The target is a bacterial MIP18 family-like domain-containing protein.

Target sequence: MGVESDEQYRQGTGRMTDQVQNREESLREALRVVIDPEIGMNVVELGLIRGIEIHEDRAHITMIMTTPFCPYAPQLLEQVRRTAQEFLNLPTTIEMGLEMWDPSMMEDGAADDWGLF

Starting nanobody, numbered sequentially along the chain: EVQLLESGGGEVQPGGSLRLSCAASGFTSSSSVMSWYRQAPGKQREWVSTIFRSGRTTYAESVKGRFTISRDNAKNTLYLQMSSLRAEDTAVYYCAKVEGILGSHGPYIYIYWGQGTLVTVKP

Co-folded model of the target and the binder:
Amino acid sequence: MGVESDEQYRQGTGRMTDQVQNREESLREALRVVIDPEIGMNVVELGLIRGIEIHEDRAHITMIMTTPFCPYAPQLLEQVRRTAQEFLNLPTTIEMGLEMWDPSMMEDGAADDWGLF
Amino acid sequence: EVQLLESGGGEVQPGGSLRLSCAASGFTSSSSVMSWYRQAPGKQREWVSTIFRSGRTTYAESVKGRFTISRDNAKNTLYLQMSSLRAEDTAVYYCAKVEGILGSHGPYIYIYWGQGTLVTVKP
Repeated sequence: MGVESDEQYRQGTGRMTDQVQNREESLREALRVVIDPEIGMNVVELGLIRGIEIHEDRAHITMIMTTPFCPYAPQLLEQVRRTAQEFLNLPTTIEMGLEMWDPSMMEDGAADDWGLF
Repeated sequence: EVQLLESGGGEVQPGGSLRLSCAASGFTSSSSVMSWYRQAPGKQREWVSTIFRSGRTTYAESVKGRFTISRDNAKNTLYLQMSSLRAEDTAVYYCAKVEGILGSHGPYIYIYWGQGTLVTVKP
């Protein structure tokens, strides 16, 4: 008798986890409209979005810059925050992370397209 | 020797269109990252648009939907098609060959500049 299918629904959190993962992936896609004006590439393909936390009532994003003390950092951070807030329809905060940017954080092919390799 | 020769600038009415051209020599433009920049009187030079090696394009927010960067690989020529022009688009426009360089503080760009071509959008 095939009664094993109900066990997946009894763990219950899988569908909610999938919705969170889908929202995070969809947010990353939406953030591709935000361009780093020093480089001309979007913040997602550069690997600048380091953390996304989506809760029922708010979201939080951790982002880095390709260079320390970037003069465009406040404007770029605010653009990412606003874009995420509009996409999620949730109050959204952003912080600058502590990681040093490295070209290995770029998506596959982005470094080639930019001419680094 | 890298050379970039812009043309196509001029005066235009608001809402009008212009196409800028940049004849490239000394390198193959299709294997390079090529960009347009502009500088309005009394302002810093600003990035406008980039076309990457793959042919993918990006645009500054202020011009997105109005400007189109392209190139003709057979002619080794870069283009900027500008439409719906506004007074704030008045600037000297520069063609650029862009090299991405990984420095000790992250990536930056080194730019070979053209001489510029003036675009004036009348009030």

All structures and binding effects described here are model predictions, and experiments might show something different.

Q: What does R53S, in the binder's CDR2 loop, do to the starting design?

A: It ranks far worse. R53 hydrogen-bonds through its backbone to target D113 and rests against target G115, whereas the serine design has no reliable pose. Serine offers the same backbone groups, so the loss suggests that the side chain matters too.

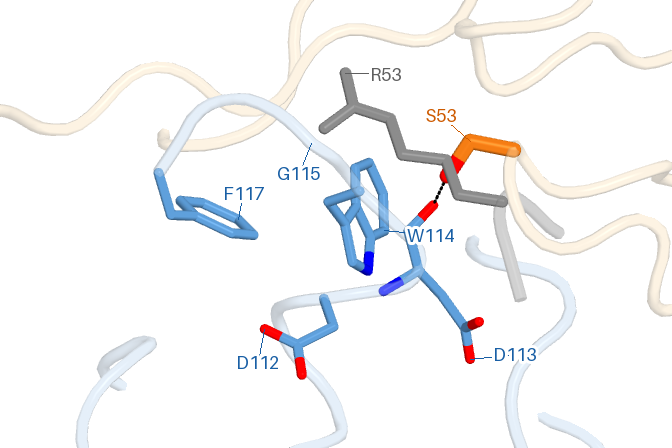
R53S near target D112, D113, W114, G115 and F117, with the old side chain in gray, the new one in orange and target residues in blue. Dashes in these pictures mark polar contacts in a single prediction; the text counts only contacts that most of the models share.

Q: How does S54H, one position along the loop, fare?

A: The calculation disfavors it. Binder S54 hydrogen-bonds to target D113 through both its backbone and its hydroxyl, a common way of holding a carboxylate. The histidine design cannot be placed with confidence, but a ring probably cannot reproduce that compact arrangement.

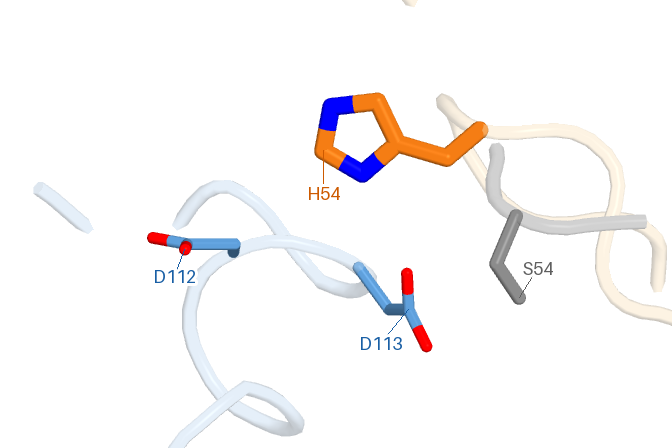
S54H beside target D112 and D113.

Q: What if R53E reverses the charge at binder position 53?

A: This is predicted to be strongly deleterious. No dependable pose shows what becomes of the contacts with target D113 and G115. A reasonable inference is that glutamate is repelled by the acidic target pair D112 and D113.

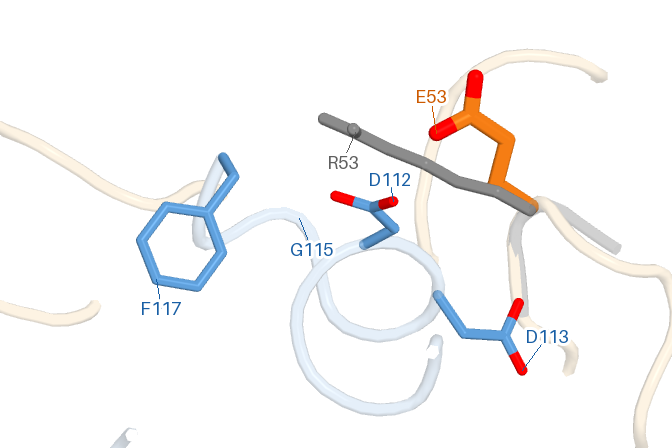
R53E laid onto the earlier design's pose, with target D112, D113, G115 and F117.

Q: Tyrosine, like serine, carries a hydroxyl, so how does S54Y compare?

A: It ranks worse than the starting design. Its geometry is uncertain, but tyrosine holds its hydroxyl far from the backbone, where it is unlikely to recreate serine's paired hydrogen bonds to target D113.

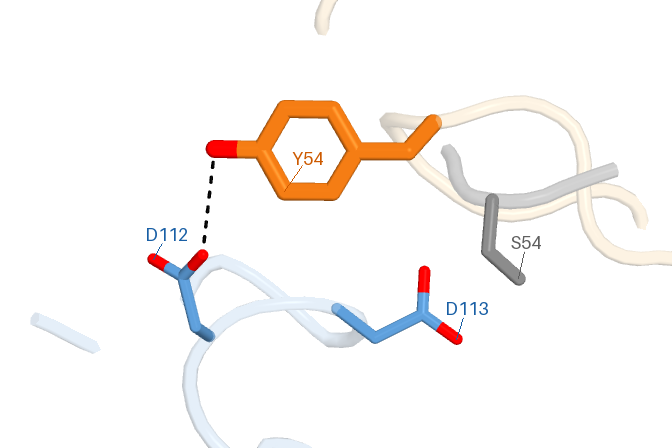
S54Y with target D112 and D113.

Q: What follows when F52N puts a small polar residue in place of an aromatic one in CDR2?

A: The substitution is disfavored. Binder F52 lies against target G40, M41, D113 and W114, and the asparagine design yields no trustworthy pose. The methionine and tryptophan present nonpolar surfaces that an amide presumably covers poorly.

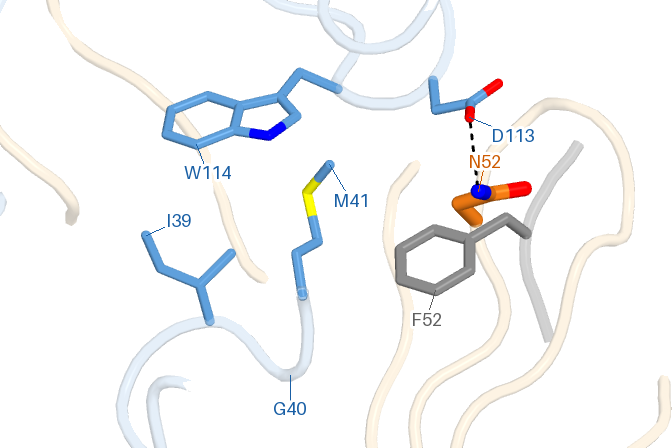
F52N among target I39, G40, M41, D113 and W114.

Q: Where does T58L, further along CDR2, rank?

A: It ranks much worse than the start. Binder T58 sits against target G40 and hydrogen-bonds to its backbone. Leucine is larger and its side chain cannot make that bond, either of which could explain the result, though the modelled complex is too uncertain to tell.

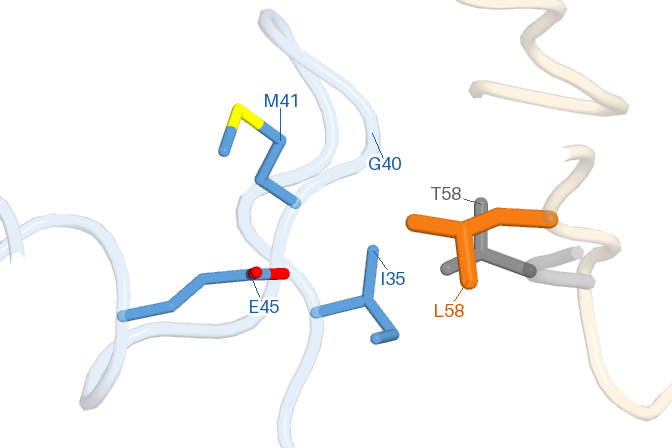
T58L near target I35, G40, M41 and E45.

Q: Turning to CDR3, what is the effect of G106R?

A: It is predicted to be neutral, and the starting design remains the current lead. Binder G106 has no consistent contact with the target, and arginine only grazes target M100. A long side chain here appears to add little and obstruct little.

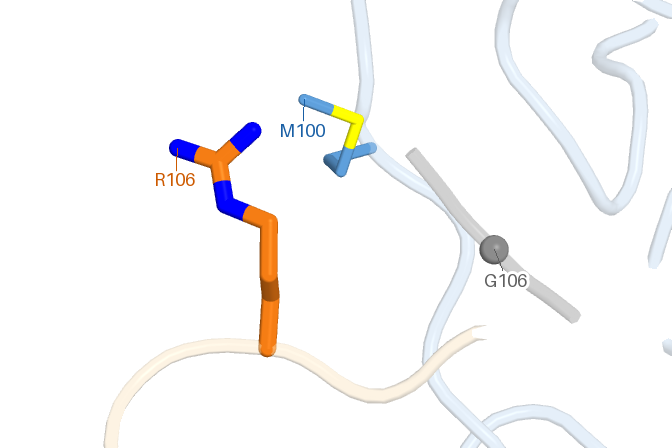
G106R beside target M100, with the old binder laid onto the new pose.

Q: What happens when I109V trims one carbon from a CDR3 side chain?

A: The design ranks worse. Binder I109 leans on target W114, while the valine design has no clear placement. Valine is also branched and hydrophobic, so its shorter reach toward the tryptophan is a plausible cause.

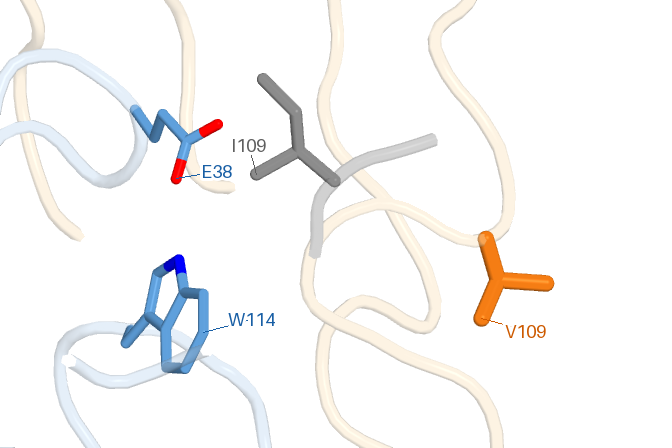
I109V laid onto the earlier design's pose, with target E38 and W114.

Q: How does F52L, which exchanges the CDR2 ring for an aliphatic side chain, compare?

A: It is predicted to be beneficial, and this design becomes the current lead. L52 keeps the contacts with target M41 and D113, without those that phenylalanine makes to G40 and W114. Elsewhere, binder T50 now meets target G40, binder T58 meets target I35, and binder L102 meets target F117. A smaller residue that is still hydrophobic may let the surrounding surfaces settle closer together.

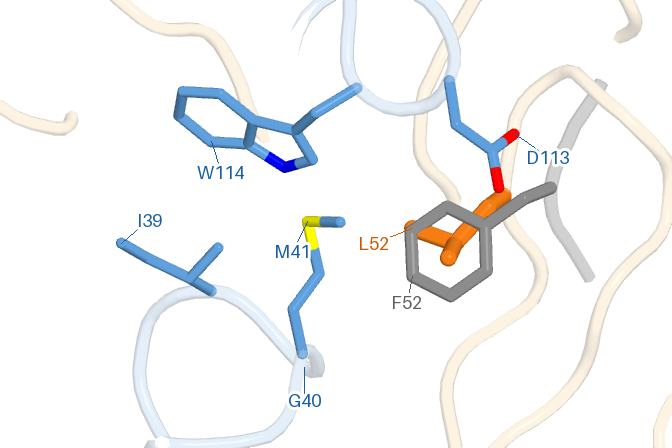
F52L among target I39, G40, M41, D113 and W114.

Q: With F52L carried forward, what does L52Y do?

A: The calculation strongly disfavors it. Leucine's fit against target M41 and D113 gives way to a complex that cannot be modelled reliably. Tyrosine restores the bulk of phenylalanine and adds a hydroxyl, which may be too much for this space.

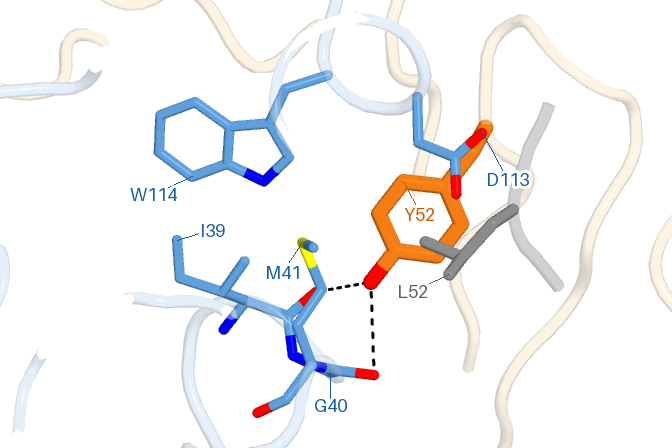
L52Y with target I39, G40, M41, D113 and W114.

Q: What about T50H, at the beginning of CDR2?

A: It ranks far worse than the current lead. Binder T50 rests on target G40, and no convincing pose emerges for histidine. Contact with a glycine means a close approach to the target's backbone, so there is probably little room for a ring.

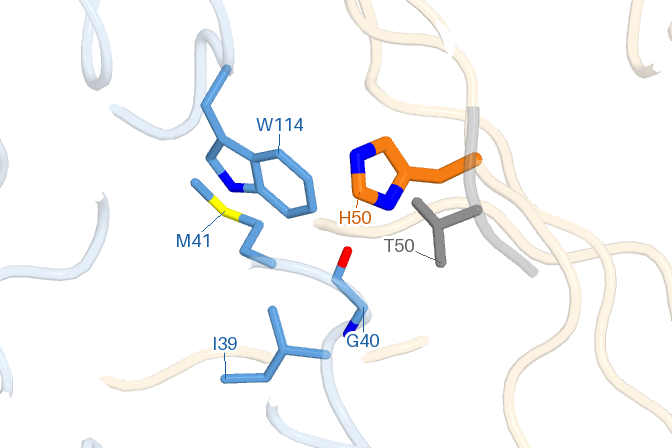
T50H near target I39, G40, M41 and W114.

Q: How does R53S behave now that its neighbor is L52?

A: Again it is predicted to be strongly deleterious. In the current lead, R53 hydrogen-bonds to the backbone of target D112, uses its own backbone to bond with target D113, and lies against D113 and G115. The serine design has no settled pose, and the repeated result suggests that serine supports this stretch poorly with either neighbor.

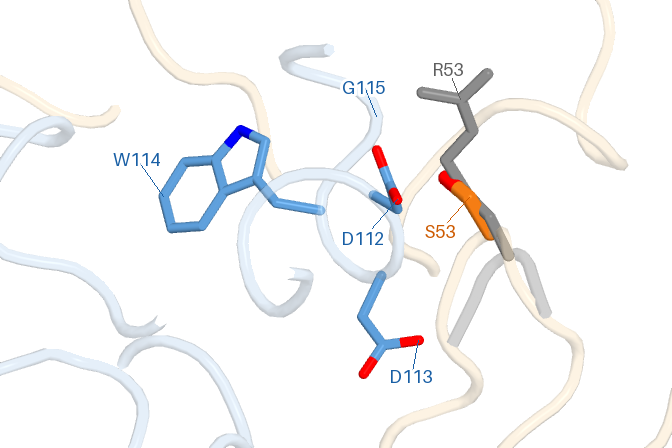
R53S beside target D112, D113, W114 and G115.

Q: And what if the same binder position takes asparagine, in R53N?

A: The ranking is essentially unchanged, so the current lead keeps R53. N53 retains the backbone-to-backbone hydrogen bond with target D113 and the contact with target G115, while giving up arginine's other interactions. Positive charge therefore seems dispensable. Asparagine may have enough bulk to sit against G115, unlike serine, without the negative charge of glutamate.

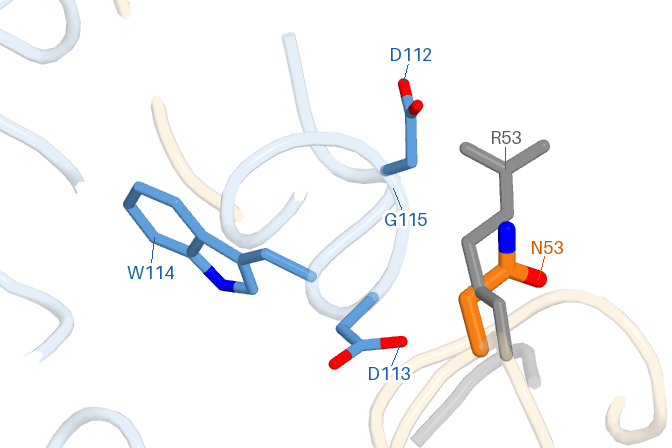
R53N beside target D112, D113, W114 and G115.

Q: What does the calculation make of R56Y, at the other CDR2 arginine?

A: It disfavors the substitution heavily. Binder R56 forms salt bridges with target E45 and D113, linking two parts of the target that lie far apart in sequence. The tyrosine design's pose is unresolved, but an uncharged ring cannot make salt bridges, which likely accounts for the drop.

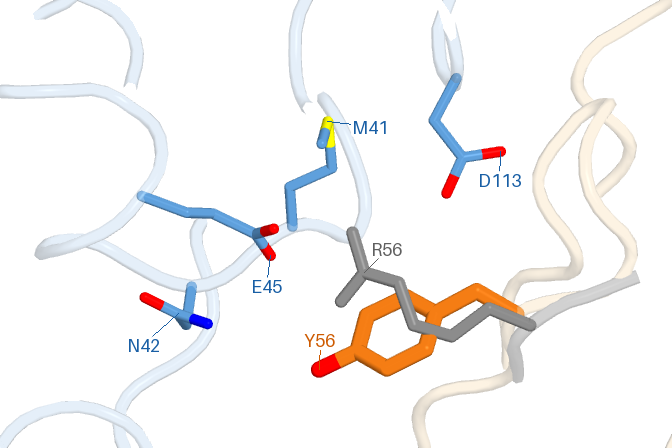
R56Y laid onto the earlier design's pose, with target M41, N42, E45 and D113.

Q: How does T58N, trading a hydroxyl for an amide, rank?

A: It ranks about level with the current lead and is not carried forward. Like threonine, binder N58 touches target I35 and hydrogen-bonds to the backbone of target G40. Set beside T58L, this suggests that the ability to make the bond matters more than the exact shape of the side chain.

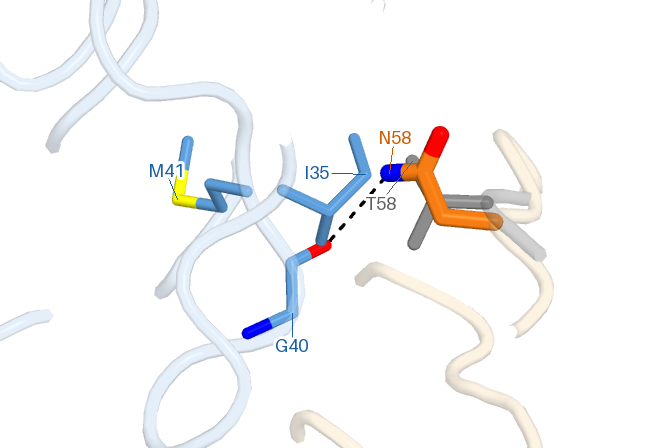
T58N with target I35, G40 and M41.

Q: What comes of S54D, which puts a short acidic side chain into CDR2?

A: The design ranks far worse. Serine's hydrogen bonds to target D113 have no dependable counterpart in the new model. Aspartate cannot ordinarily donate a hydrogen bond from its side chain, and it would probably bring two negative charges together.

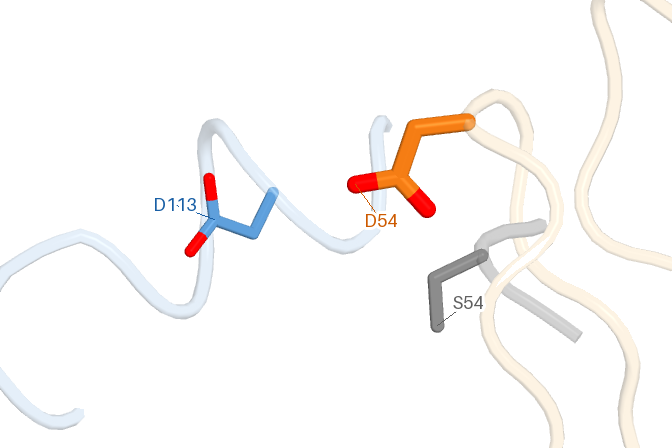
S54D next to target D113.

Q: What happens if L52S makes binder position 52 smaller still?

A: It is strongly disfavored. S52 touches target W114 in place of M41 and D113, and binder I109 loses its contact with W114. Binder Y37 and T50 gain hydrogen bonds to the backbones of target E38 and I39, respectively, and T50 also reaches W114. These additions apparently do not make up for the lost hydrophobic packing.

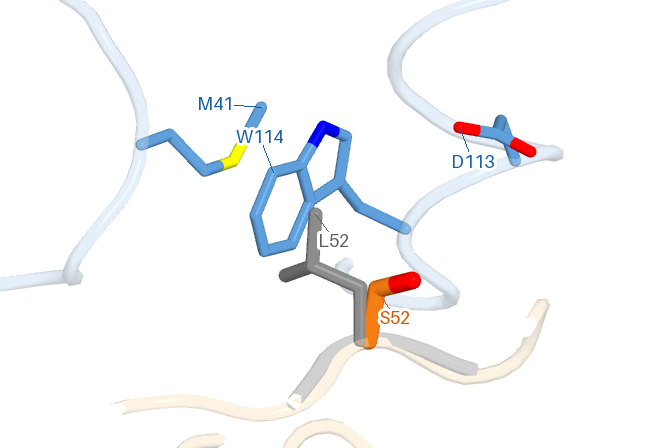
L52S among target M41, D113 and W114.

Q: In CDR1, what is the effect of V33Y?

A: The predicted effect is strongly deleterious. Binder V33 contacts target W114, and tyrosine keeps that contact, adds target I39 and M41, and hydrogen-bonds to the I39 backbone. Binder Y37 also gains a bond to the backbone of target E38, while binder P107 loses target W101. The contacts do not readily explain so large a drop, although the ring may shift how the binder sits.

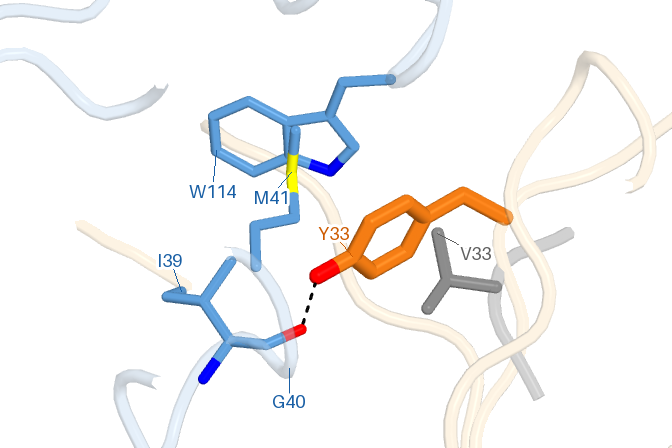
V33Y near target I39, G40, M41 and W114.

Q: What does G100L do by adding a side chain in CDR3?

A: It is favored by the calculation and joins F52L in the current lead. Binder G100 only brushes target W114 and L116, whereas leucine nestles against both and against target W101, plausibly filling a hydrophobic gap. Binder I109 also gains contact with target E38.

CDR2 adjusts as well. Binder S54 now lies against target D113, and its backbone bonds to that residue's backbone instead of its side chain. Binder R53 loses its bond to target D112 and its packing against D113.

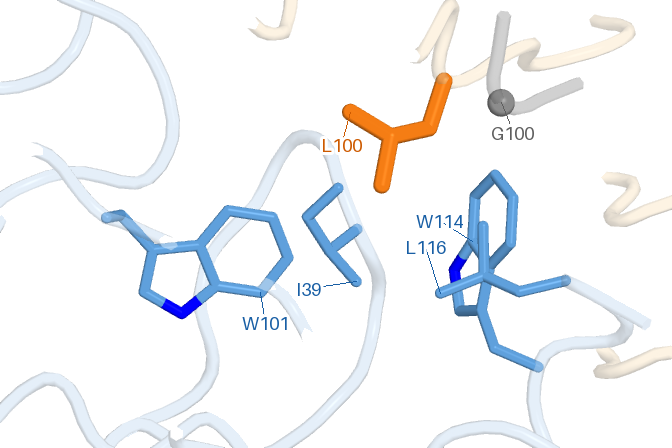
G100L among target I39, W101, W114 and L116.

The best design overall is F52L+G100L, which ranks far better than the start and has an interface predicted with moderate confidence.

Final sequence: EVQLLESGGGEVQPGGSLRLSCAASGFTSSSSVMSWYRQAPGKQREWVSTILRSGRTTYAESVKGRFTISRDNAKNTLYLQMSSLRAEDTAVYYCAKVELILGSHGPYIYIYWGQGTLVTVKP

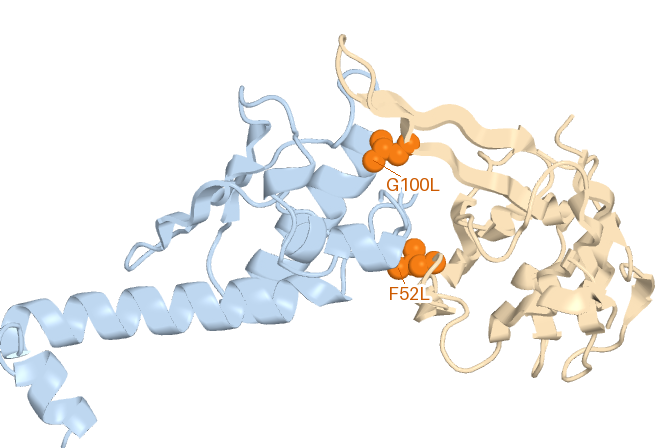
The whole final complex, with the target in pale blue, the binder in pale orange and the side chains of F52L+G100L as orange spheres.

Against this target, the predictions favor a binder that covers the nonpolar surface around target W114 with medium-sized hydrophobic side chains. In the final model, binder L52 meets target M41, D113 and W114, and binder L100 meets target W101, W114 and L116. Binder V33 also touches W114, while binder I109 lies against target E38, I39 and T67. Size appears to matter in both directions: leucine is preferred at position 52 over the aromatic and small polar residues tried, and isoleucine is preferred over valine at 109.

The predictions also favor a polar CDR2 arranged around target D113. That means serine at binder position 54 for short-range hydrogen bonds, arginine at 56 for salt bridges to target E45 and D113, and arginine or asparagine at 53 beside target G115. At binder position 58, threonine or asparagine supplies the hydrogen bond to the backbone of target G40.

The binder substitutions to avoid, by these calculations, are acidic residues at 53 or 54, serine at 53, leucine at 58, and bulky rings at 33, 50, 54 or 56. New contacts alone are a poor guide, since both V33Y and L52S gain some and still rank far worse.